# Tuning a helical minibinder against a DNA starvation/stationary phase protection protein

The surface covered by this binder is made of two helical stretches of the DNA starvation/stationary phase protection protein from Pseudomonadota. Acidic side chains are plentiful there, mixed with hydrophobic residues and glycines that leave the backbone exposed. The binder is a 71-residue miniprotein with two helices.

Target sequence: MSKKLVVEALKSVLADSYALYIKTQNYHWNVEGPSFNSLHLLFETQYTDLATAIDTVAELIRGLGEKAPGTFDAYNKLTTIKKGDENTPANKMVKELTEDQEKIIKTLQKALTAAQKAGDEVVAGFMIERQTAHRKAAWMLKSSI

Starting binder: SYEELYAEYGAQLKVLHIQLADVRRRRDEAGGSPELDRQIAALQAQRRVVNQGAYATLKMVLRERRERAAQ

Modelled complex:
């Protein structure tokens, strides 16, 4: 029962992480303007960190005995992250990504709460580590406006 | 086994989570404390090390289980 709730929460973390990965990579490709070099590198750094985290979340789901969702349709149904628009101006890209970092922190909080209730300290530890990473990512984005 | 290692890492992390809760409570009761802030940071660093070791080891063991099942 508690294990099932942990898995469901991790599926939401996985979906938000992949959606944010795709959106950040989209904006890495498409950003223009006087801040191109810094934003191009910052976006790459952030989606690269997300790629590693995505794998760990999926492996935690597998370790709990469930299949990890792996399709665009599954992620689209679960994610709270709104898709990006490649024509978005750079300052708005940064604002959107900042808000998205804050959204995924909330999704991570739900997973942390579920893990704590289940006594799953391994999942809890990773959710806390991810919240720290996303808070830093949000700060870096805010400082780039 | 995967399950045994998972439980062992869980136990280590539980100790650190209890210690963090205690130091945070003591800092709040003191109205803030630079020394207790440093203790919190040290415990957070220890938790990060345990987490990183756990994820790497658990991934390896789960992969080995899957490889043996495919033989």
């Amino acid at each position: 029962m508690s294990k099932k709730l942990v898995v469901e929460a991790l599926k939401s973390v996985l979906a938000d992480s992949y959606a944010l990965y795709i959106k950040t990579q989209n904006y890495h490709w498409n950003v223009e303007g006087p801040s191109f070099n810094s934003l191009h590198l910052l976006f790459e750094t952030q989606y690269t960190d997300l790629a590693t985290a995505i794998d760990t979340v999926a492996e935690l789901i597998r370790g709990l005995g469930e299949k990890a969702p792996g399709t665009f349709d599954a992620y689209n149904k679960l994610t709270t992250i709104k898709k990006g628009d490649e024509n978005t101006p750079a300052n708005k890209m940064v604002k959107e990504l900042t808000e998205d970092q804050e959204k995924i922190i909330k999704t991570l909080q739900k997973a942390l709460t579920a893990a704590q209730k289940a006594g799953d300290e391994v999942v809890a530890g990773f959710m806390i580590e991810r919240q720290t990473a996303h808070r830093k990512a949000a700060w870096m984005l805010k400082s780039s406006i | 086994s995967y399950e045994e290692l998972y439980a062992e890492y869980g136990a280590q992390l539980k100790v650190l989570h209890i210690q963090l809760a205690d130091v945070r409570r003591r800092r709040d009761e003191a109205g803030g404390s630079p020394e207790l802030d440093r203790q919190i940071a040290a415990l957070q660093a220890q938790r990060r090390v345990v987490n990183q070791g756990a994820y790497a080891t658990l991934k390896m063991v789960l992969r080995e289980r899957r490889e043996r099942a495919a033989q």

Initially, binder helix 1 lies along target D120, E121 and V122. Helix 2 runs from target G125 and F126 across T56 to E59 and R62. All structures and binding effects here are computed, and none has been measured in a laboratory.

Each candidate is built from, and compared with, the best design so far, which I call the reference. Mutations always refer to the binder.

## Helix 1 and the edges of the interface

The first candidate is G10L, at a helix 1 glycine that only grazes target E121 and V122. The affinity prediction is a steep decline from the reference. The model finds no reliable placement for this binder, possibly because leucine needs more room than the gap allows.

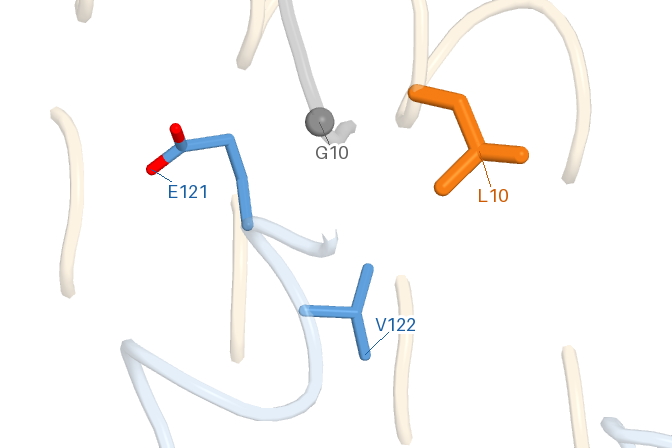
G10L beside target E121 and V122, with the old side chain gray, the new one orange and target residues blue. Here and below, any dashes link polar atoms that lie close in one sampled model; the text follows the consensus of the predictions, so the two can differ.

Q52N shortens a helix 2 side chain that has no lasting contact with the target. Compared with the reference, its predicted binding is about equivalent. The asparagine stays out of contact too, which likely explains the indifference, although binder R48 now reaches target E129. The reference keeps its glutamine.

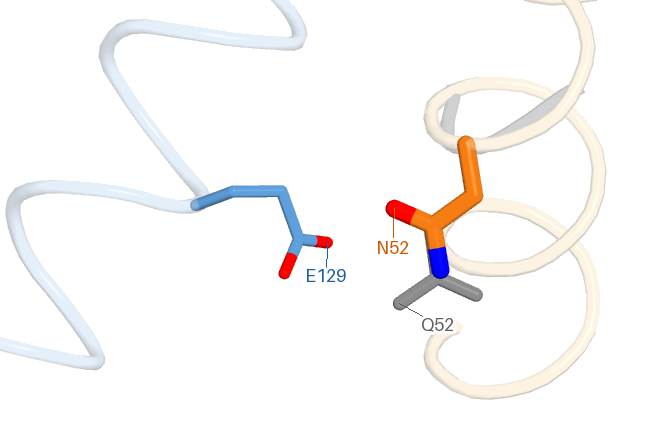
Q52N, shown with target E129.

K14S+L62F changes both helices, replacing a lysine that rests on target E121 and a leucine that rests on target R62. With the pair applied, binding is expected to be greatly reduced. No dependable complex emerges. The shorter serine could give up useful contact, or the rigid phenyl ring could fit badly, but the two effects cannot be separated.

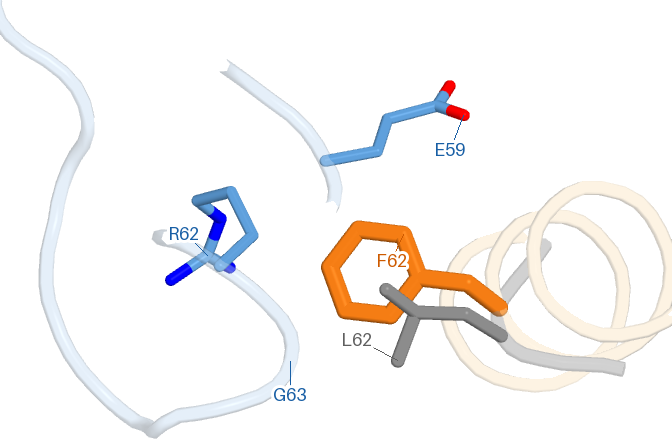
L62F near target E59, R62 and G63.

Y6I removes a helix 1 tyrosine that hydrogen-bonds to target D120 and leans on both D120 and V122. Taken alone, this variant is predicted to bind far less tightly than the reference. Its position on the target becomes uncertain. Isoleucine has neither the reach of the ring nor its hydroxyl, and either loss could matter.

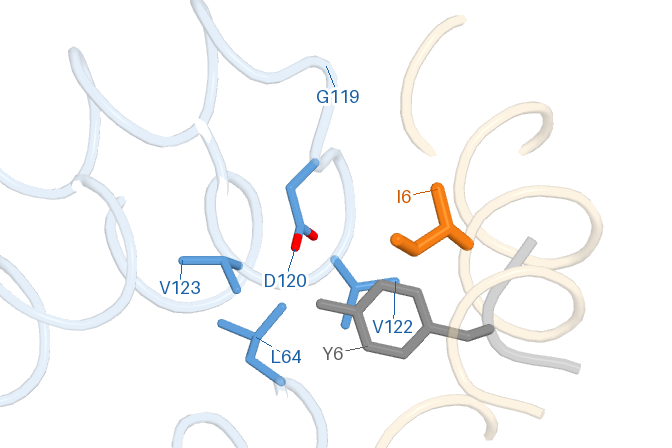
Y6I among target L64, G119, D120, V122 and V123.

R66Y alters the far end of helix 2, where the arginine forms a salt bridge with target E59 but also sits near the positive charge of target R62. The computed affinity declines. The tyrosine lies against target R62 and makes no salt bridge, which suggests that the attraction to E59 is worth more than relief from the nearby like charge.

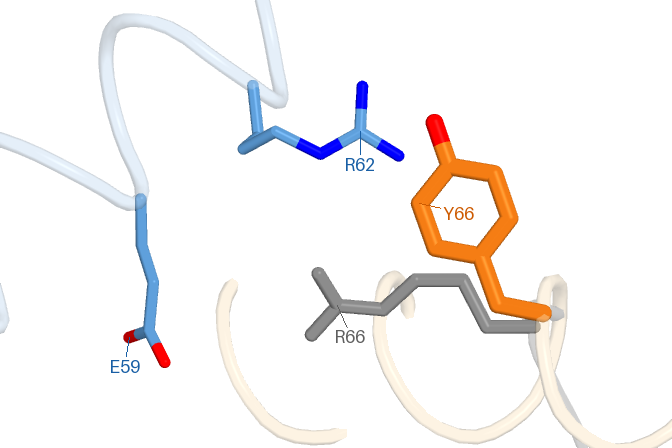
R66Y with target E59 and R62.

## Around target E121 and V122

L13H puts a polar ring in place of a helix 1 leucine that sits against target E121 and V122. Set against the reference, its modelled binding is worse. The histidine hydrogen-bonds to the backbone of target E121 and touches E121 and G125, but leaves V122. A new hydrogen bond apparently does not repay the lost hydrophobic contact.

Other contacts shift too. Binder A54, Y55 and L58 gain contacts with target V122, E129 and E59, respectively, while binder Y2 leaves target G63 and binder Y6 leaves target D120.

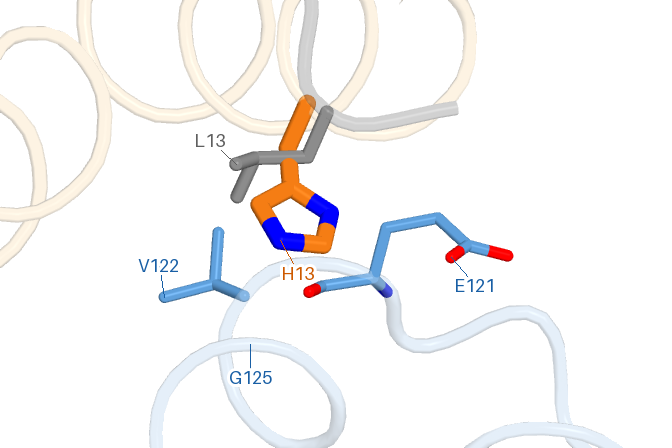
L13H beside target E121, V122 and G125.

G10A returns to the glycine that skims target E121 and V122, this time adding a single methyl group. With it applied, predicted binding is enhanced, and G10A becomes the reference.

The alanine itself still hardly meets the target. The surrounding contacts shift just as they do with L13H, so that rearrangement alone cannot explain the gain. Alanine favors a helix more than glycine does, and it may steady helix 1 while fitting a space too tight for leucine.

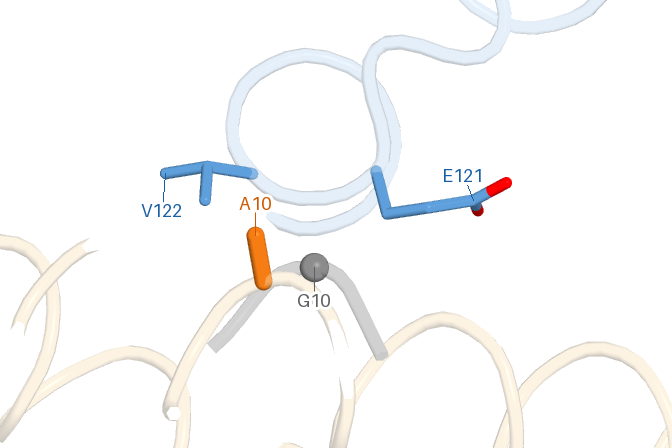
G10A next to target E121 and V122.

## Helix 2 between target V122 and G63

A54M enlarges an alanine that, in the current reference, sits against target V122. On its own, it is expected to bind far more weakly. The model cannot settle on a bound arrangement. As at binder position 10, a long side chain probably intrudes where the two proteins approach closely.

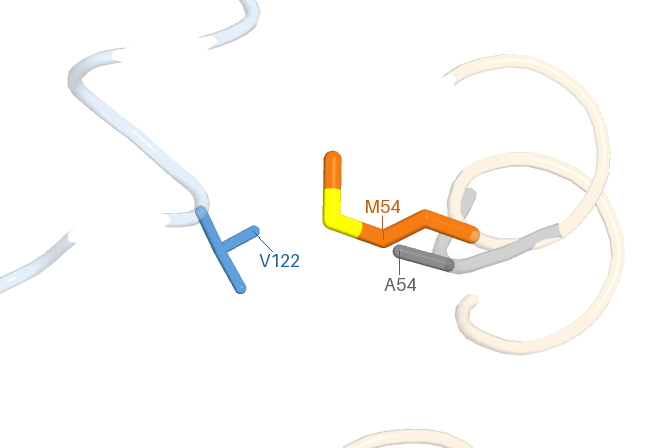
A54M facing target V122.

R65M replaces an arginine that, in the reference, hydrogen-bonds to the backbone of target G63. Predicted affinity falls sharply, and there is no trustworthy complex to inspect. Methionine keeps much of the length but cannot donate a side-chain hydrogen bond, so the arginine may be anchoring this end of the helix.

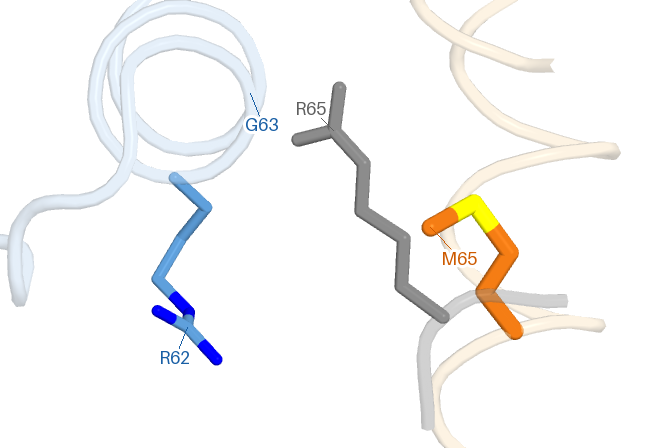
R65M near target R62 and G63.

L58Q makes a polar residue out of a leucine lying across target E59 and L60. In the computed comparison, its binding is judged much worse. Glutamine keeps only the contact with target L60. Binder N51 also loses its hydrogen bonds to target E129 and the G125 backbone, and binder Y55 comes off target V122. An amide may be awkward to bury here, disturbing the fit further along the helix.

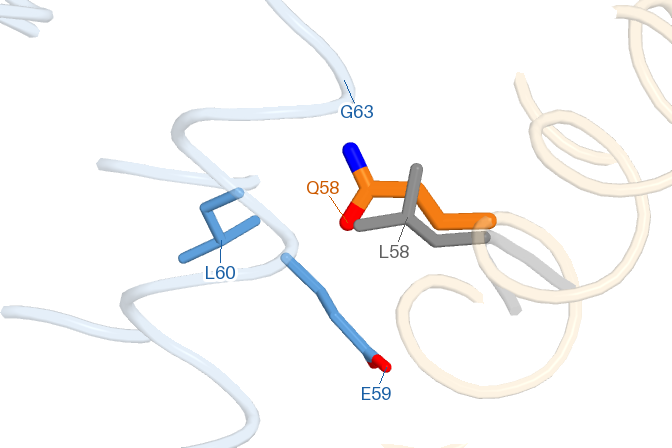
L58Q with target E59, L60 and G63.

## The patch at target T56 and F126

K14R+Y55R introduces two arginines. The old lysine touches target E121, while the tyrosine covers target T56, V122 and F126 and hydrogen-bonds to E129. With both mutations applied, modelled binding is strongly reduced.

Binder R14 still touches target E121. Binder R55 keeps target T56 and F126 and forms a salt bridge with E129, but loses V122. Placing a charge on this partly hydrophobic patch could cost more than the salt bridge returns, though K14R may share the blame.

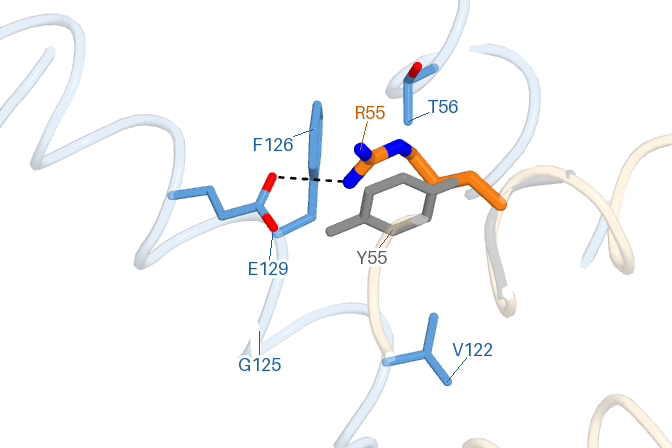
Y55R among target T56, V122, G125, F126 and E129.

Y55W changes only that tyrosine, with its contacts to target T56, V122, F126 and E129. This variant is predicted to bind much less tightly than the reference.

The tryptophan hydrogen-bonds to target T56 and lies against T56, E59 and L60, away from V122 and F126. Binder Y2 and Y6 recover their original contacts, but binder H17 loses packing on target E121, N51 its bond to target E129, and A54 its contact with target V122. The larger ring seems to unseat the binder from this side of the site.

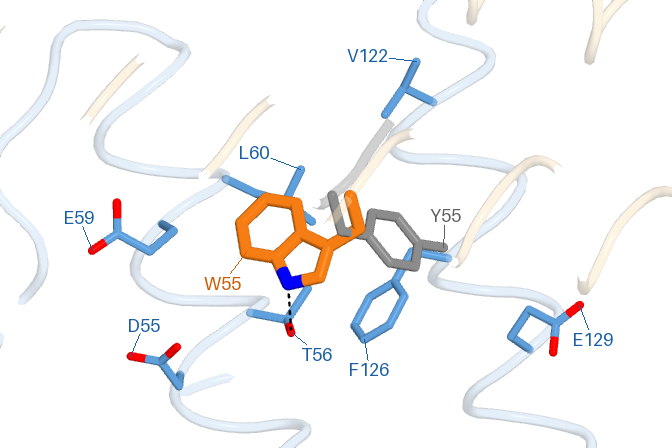
Y55W with target D55, T56, E59, L60, V122, F126 and E129.

Y55L+L58S shrinks both the same tyrosine and the leucine that spans target E59 and L60. The affinity prediction shows no real departure from the reference, which stays as it is.

Binder L55 touches target T56, V122, F126 and now L60, while S58 makes no lasting contact. Binder R48 gains target E129, but N51 loses its hydrogen bonds to target G125 and E129, and K59 its salt bridge to target D55. Leucine at 55 may compensate by covering target L60, or a small serine may simply be easier to accommodate than glutamine. Either way, leucine at 58 is not indispensable.

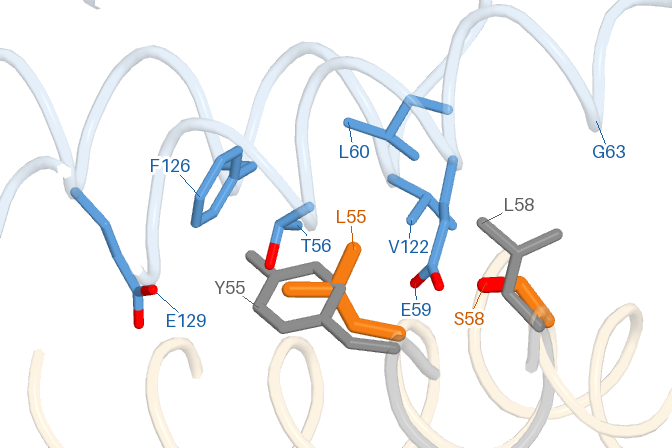
Y55L+L58S with target T56, E59, L60, G63, V122, F126 and E129.

A42P+Y55Q pairs a proline at a helix 2 position out of contact with the target and a glutamine in place of the tyrosine over target T56, V122 and F126. Weighed against the reference, its predicted binding is better, so both mutations are carried forward.

The proline stays clear of the target, and the glutamine touches only target T56 and F126. Binder R48 now meets target E129, and binder N51 trades its bonds to target G125 and E129 for one to the V122 backbone. A slimmer, neutral residue at 55 might let the helix settle better, but the proline could also contribute by altering the binder's shape.

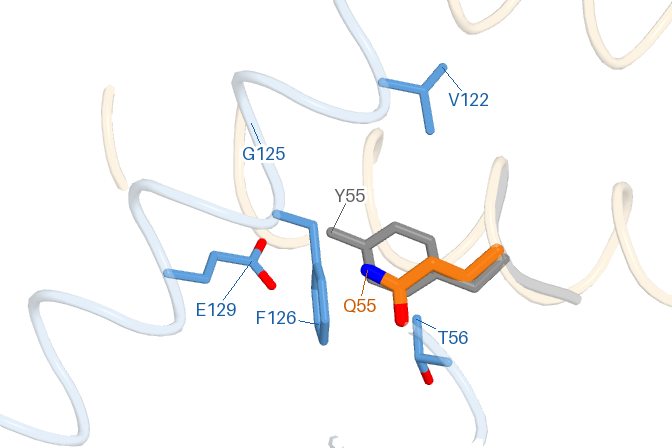
Y55Q beside target T56, V122, G125, F126 and E129.

## The flanks of helix 2

R48Y+L62E replaces the arginine touching target E129 and the leucine now resting on target E59 and R62. With these applied, binding is expected to be greatly reduced.

Binder Y48 still touches target E129 but offers no positive charge. Binder E62 keeps target R62 and hydrogen-bonds to the G63 backbone, yet loses E59. Both mutations make the binder more negative against an acidic surface, a plausible cause that cannot be assigned to either alone.

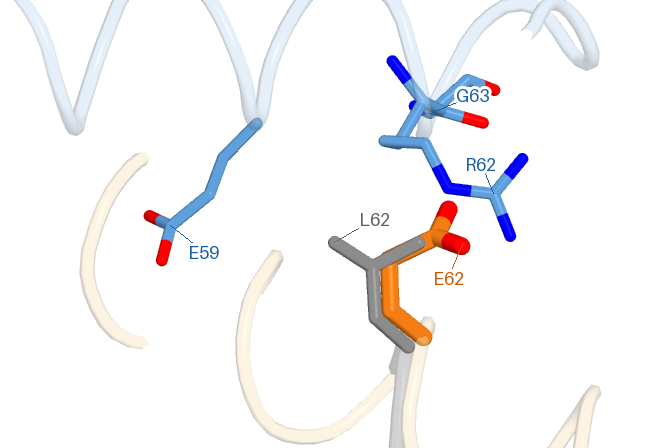
L62E near target E59, R62 and G63.

N51D+L62Y changes that leucine again, together with the asparagine that touches target G125 and bonds to the V122 backbone. The pair is predicted to bind far more weakly than the reference, and no convincing complex is found.

Aspartate cannot donate a hydrogen bond to a backbone carbonyl as asparagine can, and tyrosine may be too bulky at 62. Every replacement of binder L62 has come with another mutation, so the case for leucine is only suggestive.

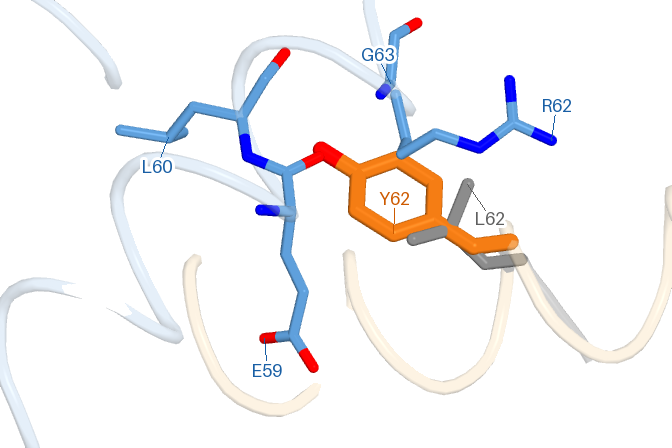
L62Y, laid onto the earlier design's pose, with target E59, L60, R62 and G63.

## Across both helices

L13Q offers a flexible polar side chain in place of the leucine on target E121 and V122. Computed affinity drops steeply. Glutamine keeps target E121 but loses V122. Binder N51 moves its backbone bond from target V122 to G125, and binder R48 leaves target E129. Histidine also gave up V122, which supports a need for hydrophobic contact at position 13.

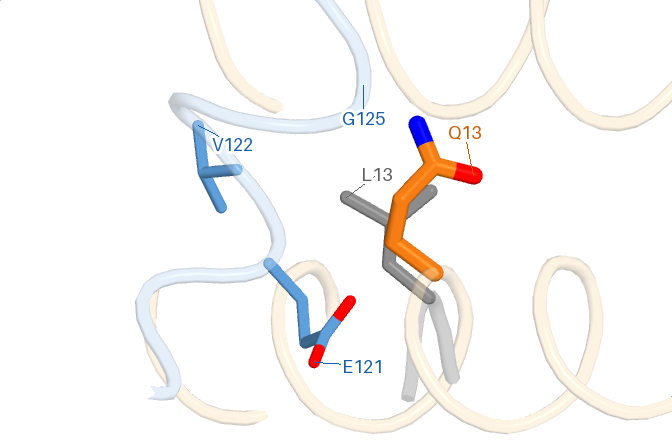
L13Q beside target E121, V122 and G125.

K14E+R47A removes two positive charges, the lysine on target E121 and an arginine lying against target I128. Relative to the reference, modelled binding is worse. Binder E14 still touches target E121, now acid against acid. Binder A47 no longer reaches the target, and N51 loses its packing on target G125. Repulsion and lost contact are both reasonable explanations.

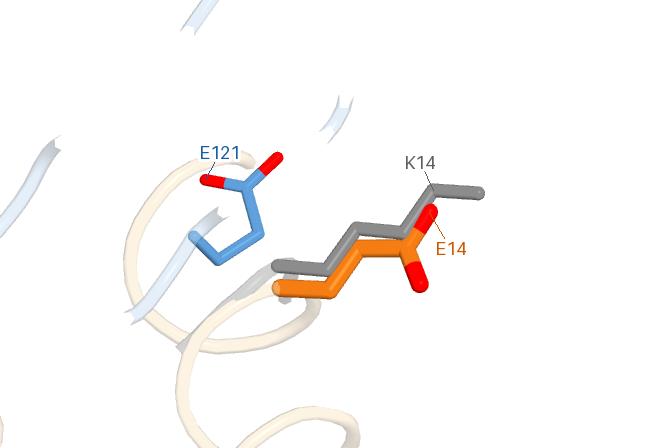
K14E next to target E121.

R24E+Q55I reverses a charge on helix 1 that has no lasting target contact and replaces the glutamine on target T56 and F126. With both applied, predicted binding is enhanced, and this candidate becomes the reference.

Binder E24 stays away from the target. Isoleucine touches the same two target residues as glutamine, and binder N51 adds a hydrogen bond to the backbone of target F126. A compact hydrophobic side chain plausibly suits the threonine methyl and phenyl ring better than an amide, although an indirect contribution from R24E cannot be excluded.

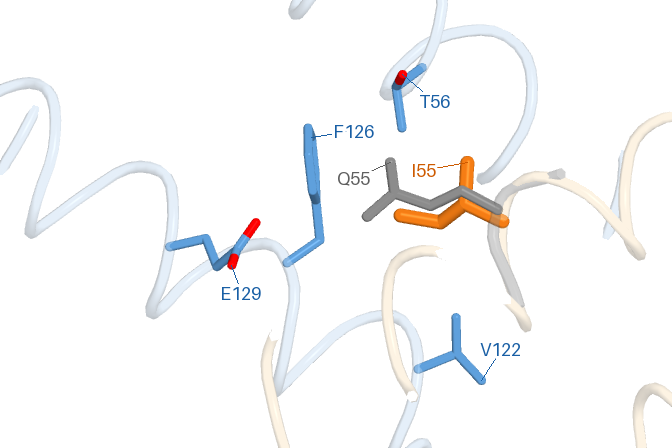
Q55I among target T56, V122, F126 and E129.

## What this target wants from a binder

The best design overall is that last candidate, which differs from the start by G10A+R24E+A42P+Y55I. Its complex is modelled with confidence, and its predicted binding is far better than that of the starting binder.

Final binder: SYEELYAEYAAQLKVLHIQLADVERRRDEAGGSPELDRQIAPLQAQRRVVNQGAIATLKMVLRERRERAAQ

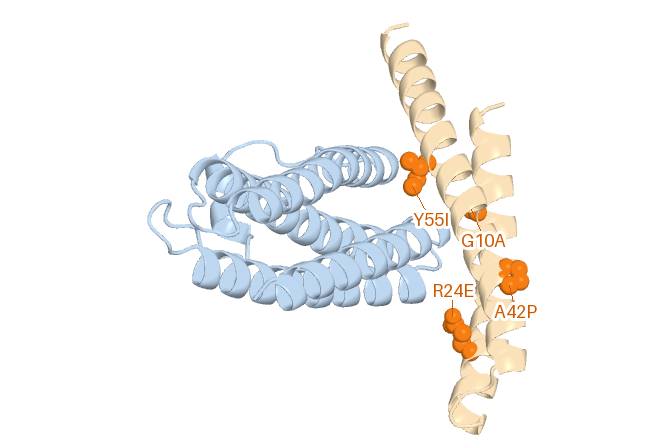
The whole final complex, with the target pale blue, the binder pale orange and side chains that differ from the start as orange spheres.

The predictions favor a close fit around target V122, with binder Y6 and L13 supplying hydrophobic contact and small alanines at 10 and 54. Over target T56 and F126, they favor a moderately sized, uncharged residue at binder position 55, with isoleucine in the best design. Leucines at binder 58 and 62 cover target E59, L60 and R62, although serine at 58 is tolerated alongside leucine at 55.

Around this core, the models prefer hydrogen-bond donors aimed at exposed backbone: binder N51 for target V122 and F126, and binder R65 for target G63. Binder H17, never varied, hydrogen-bonds to target E121. Keeping binder K14 by target E121, R47 on I128 and R48 in a salt bridge with E129 also looks sensible, though that evidence comes from paired mutations. Binder R66 is preferred to tyrosine, even though it has no steady contact in the final model.

The predictions argue against bulk at binder positions 10 and 54, polar residues at 13, tryptophan at 55 and glutamine at 58, and more tentatively against new acids facing the target. An extra hydrogen bond or salt bridge is a poor guide by itself, since several candidates gain one while losing hydrophobic contact and are predicted to bind less well.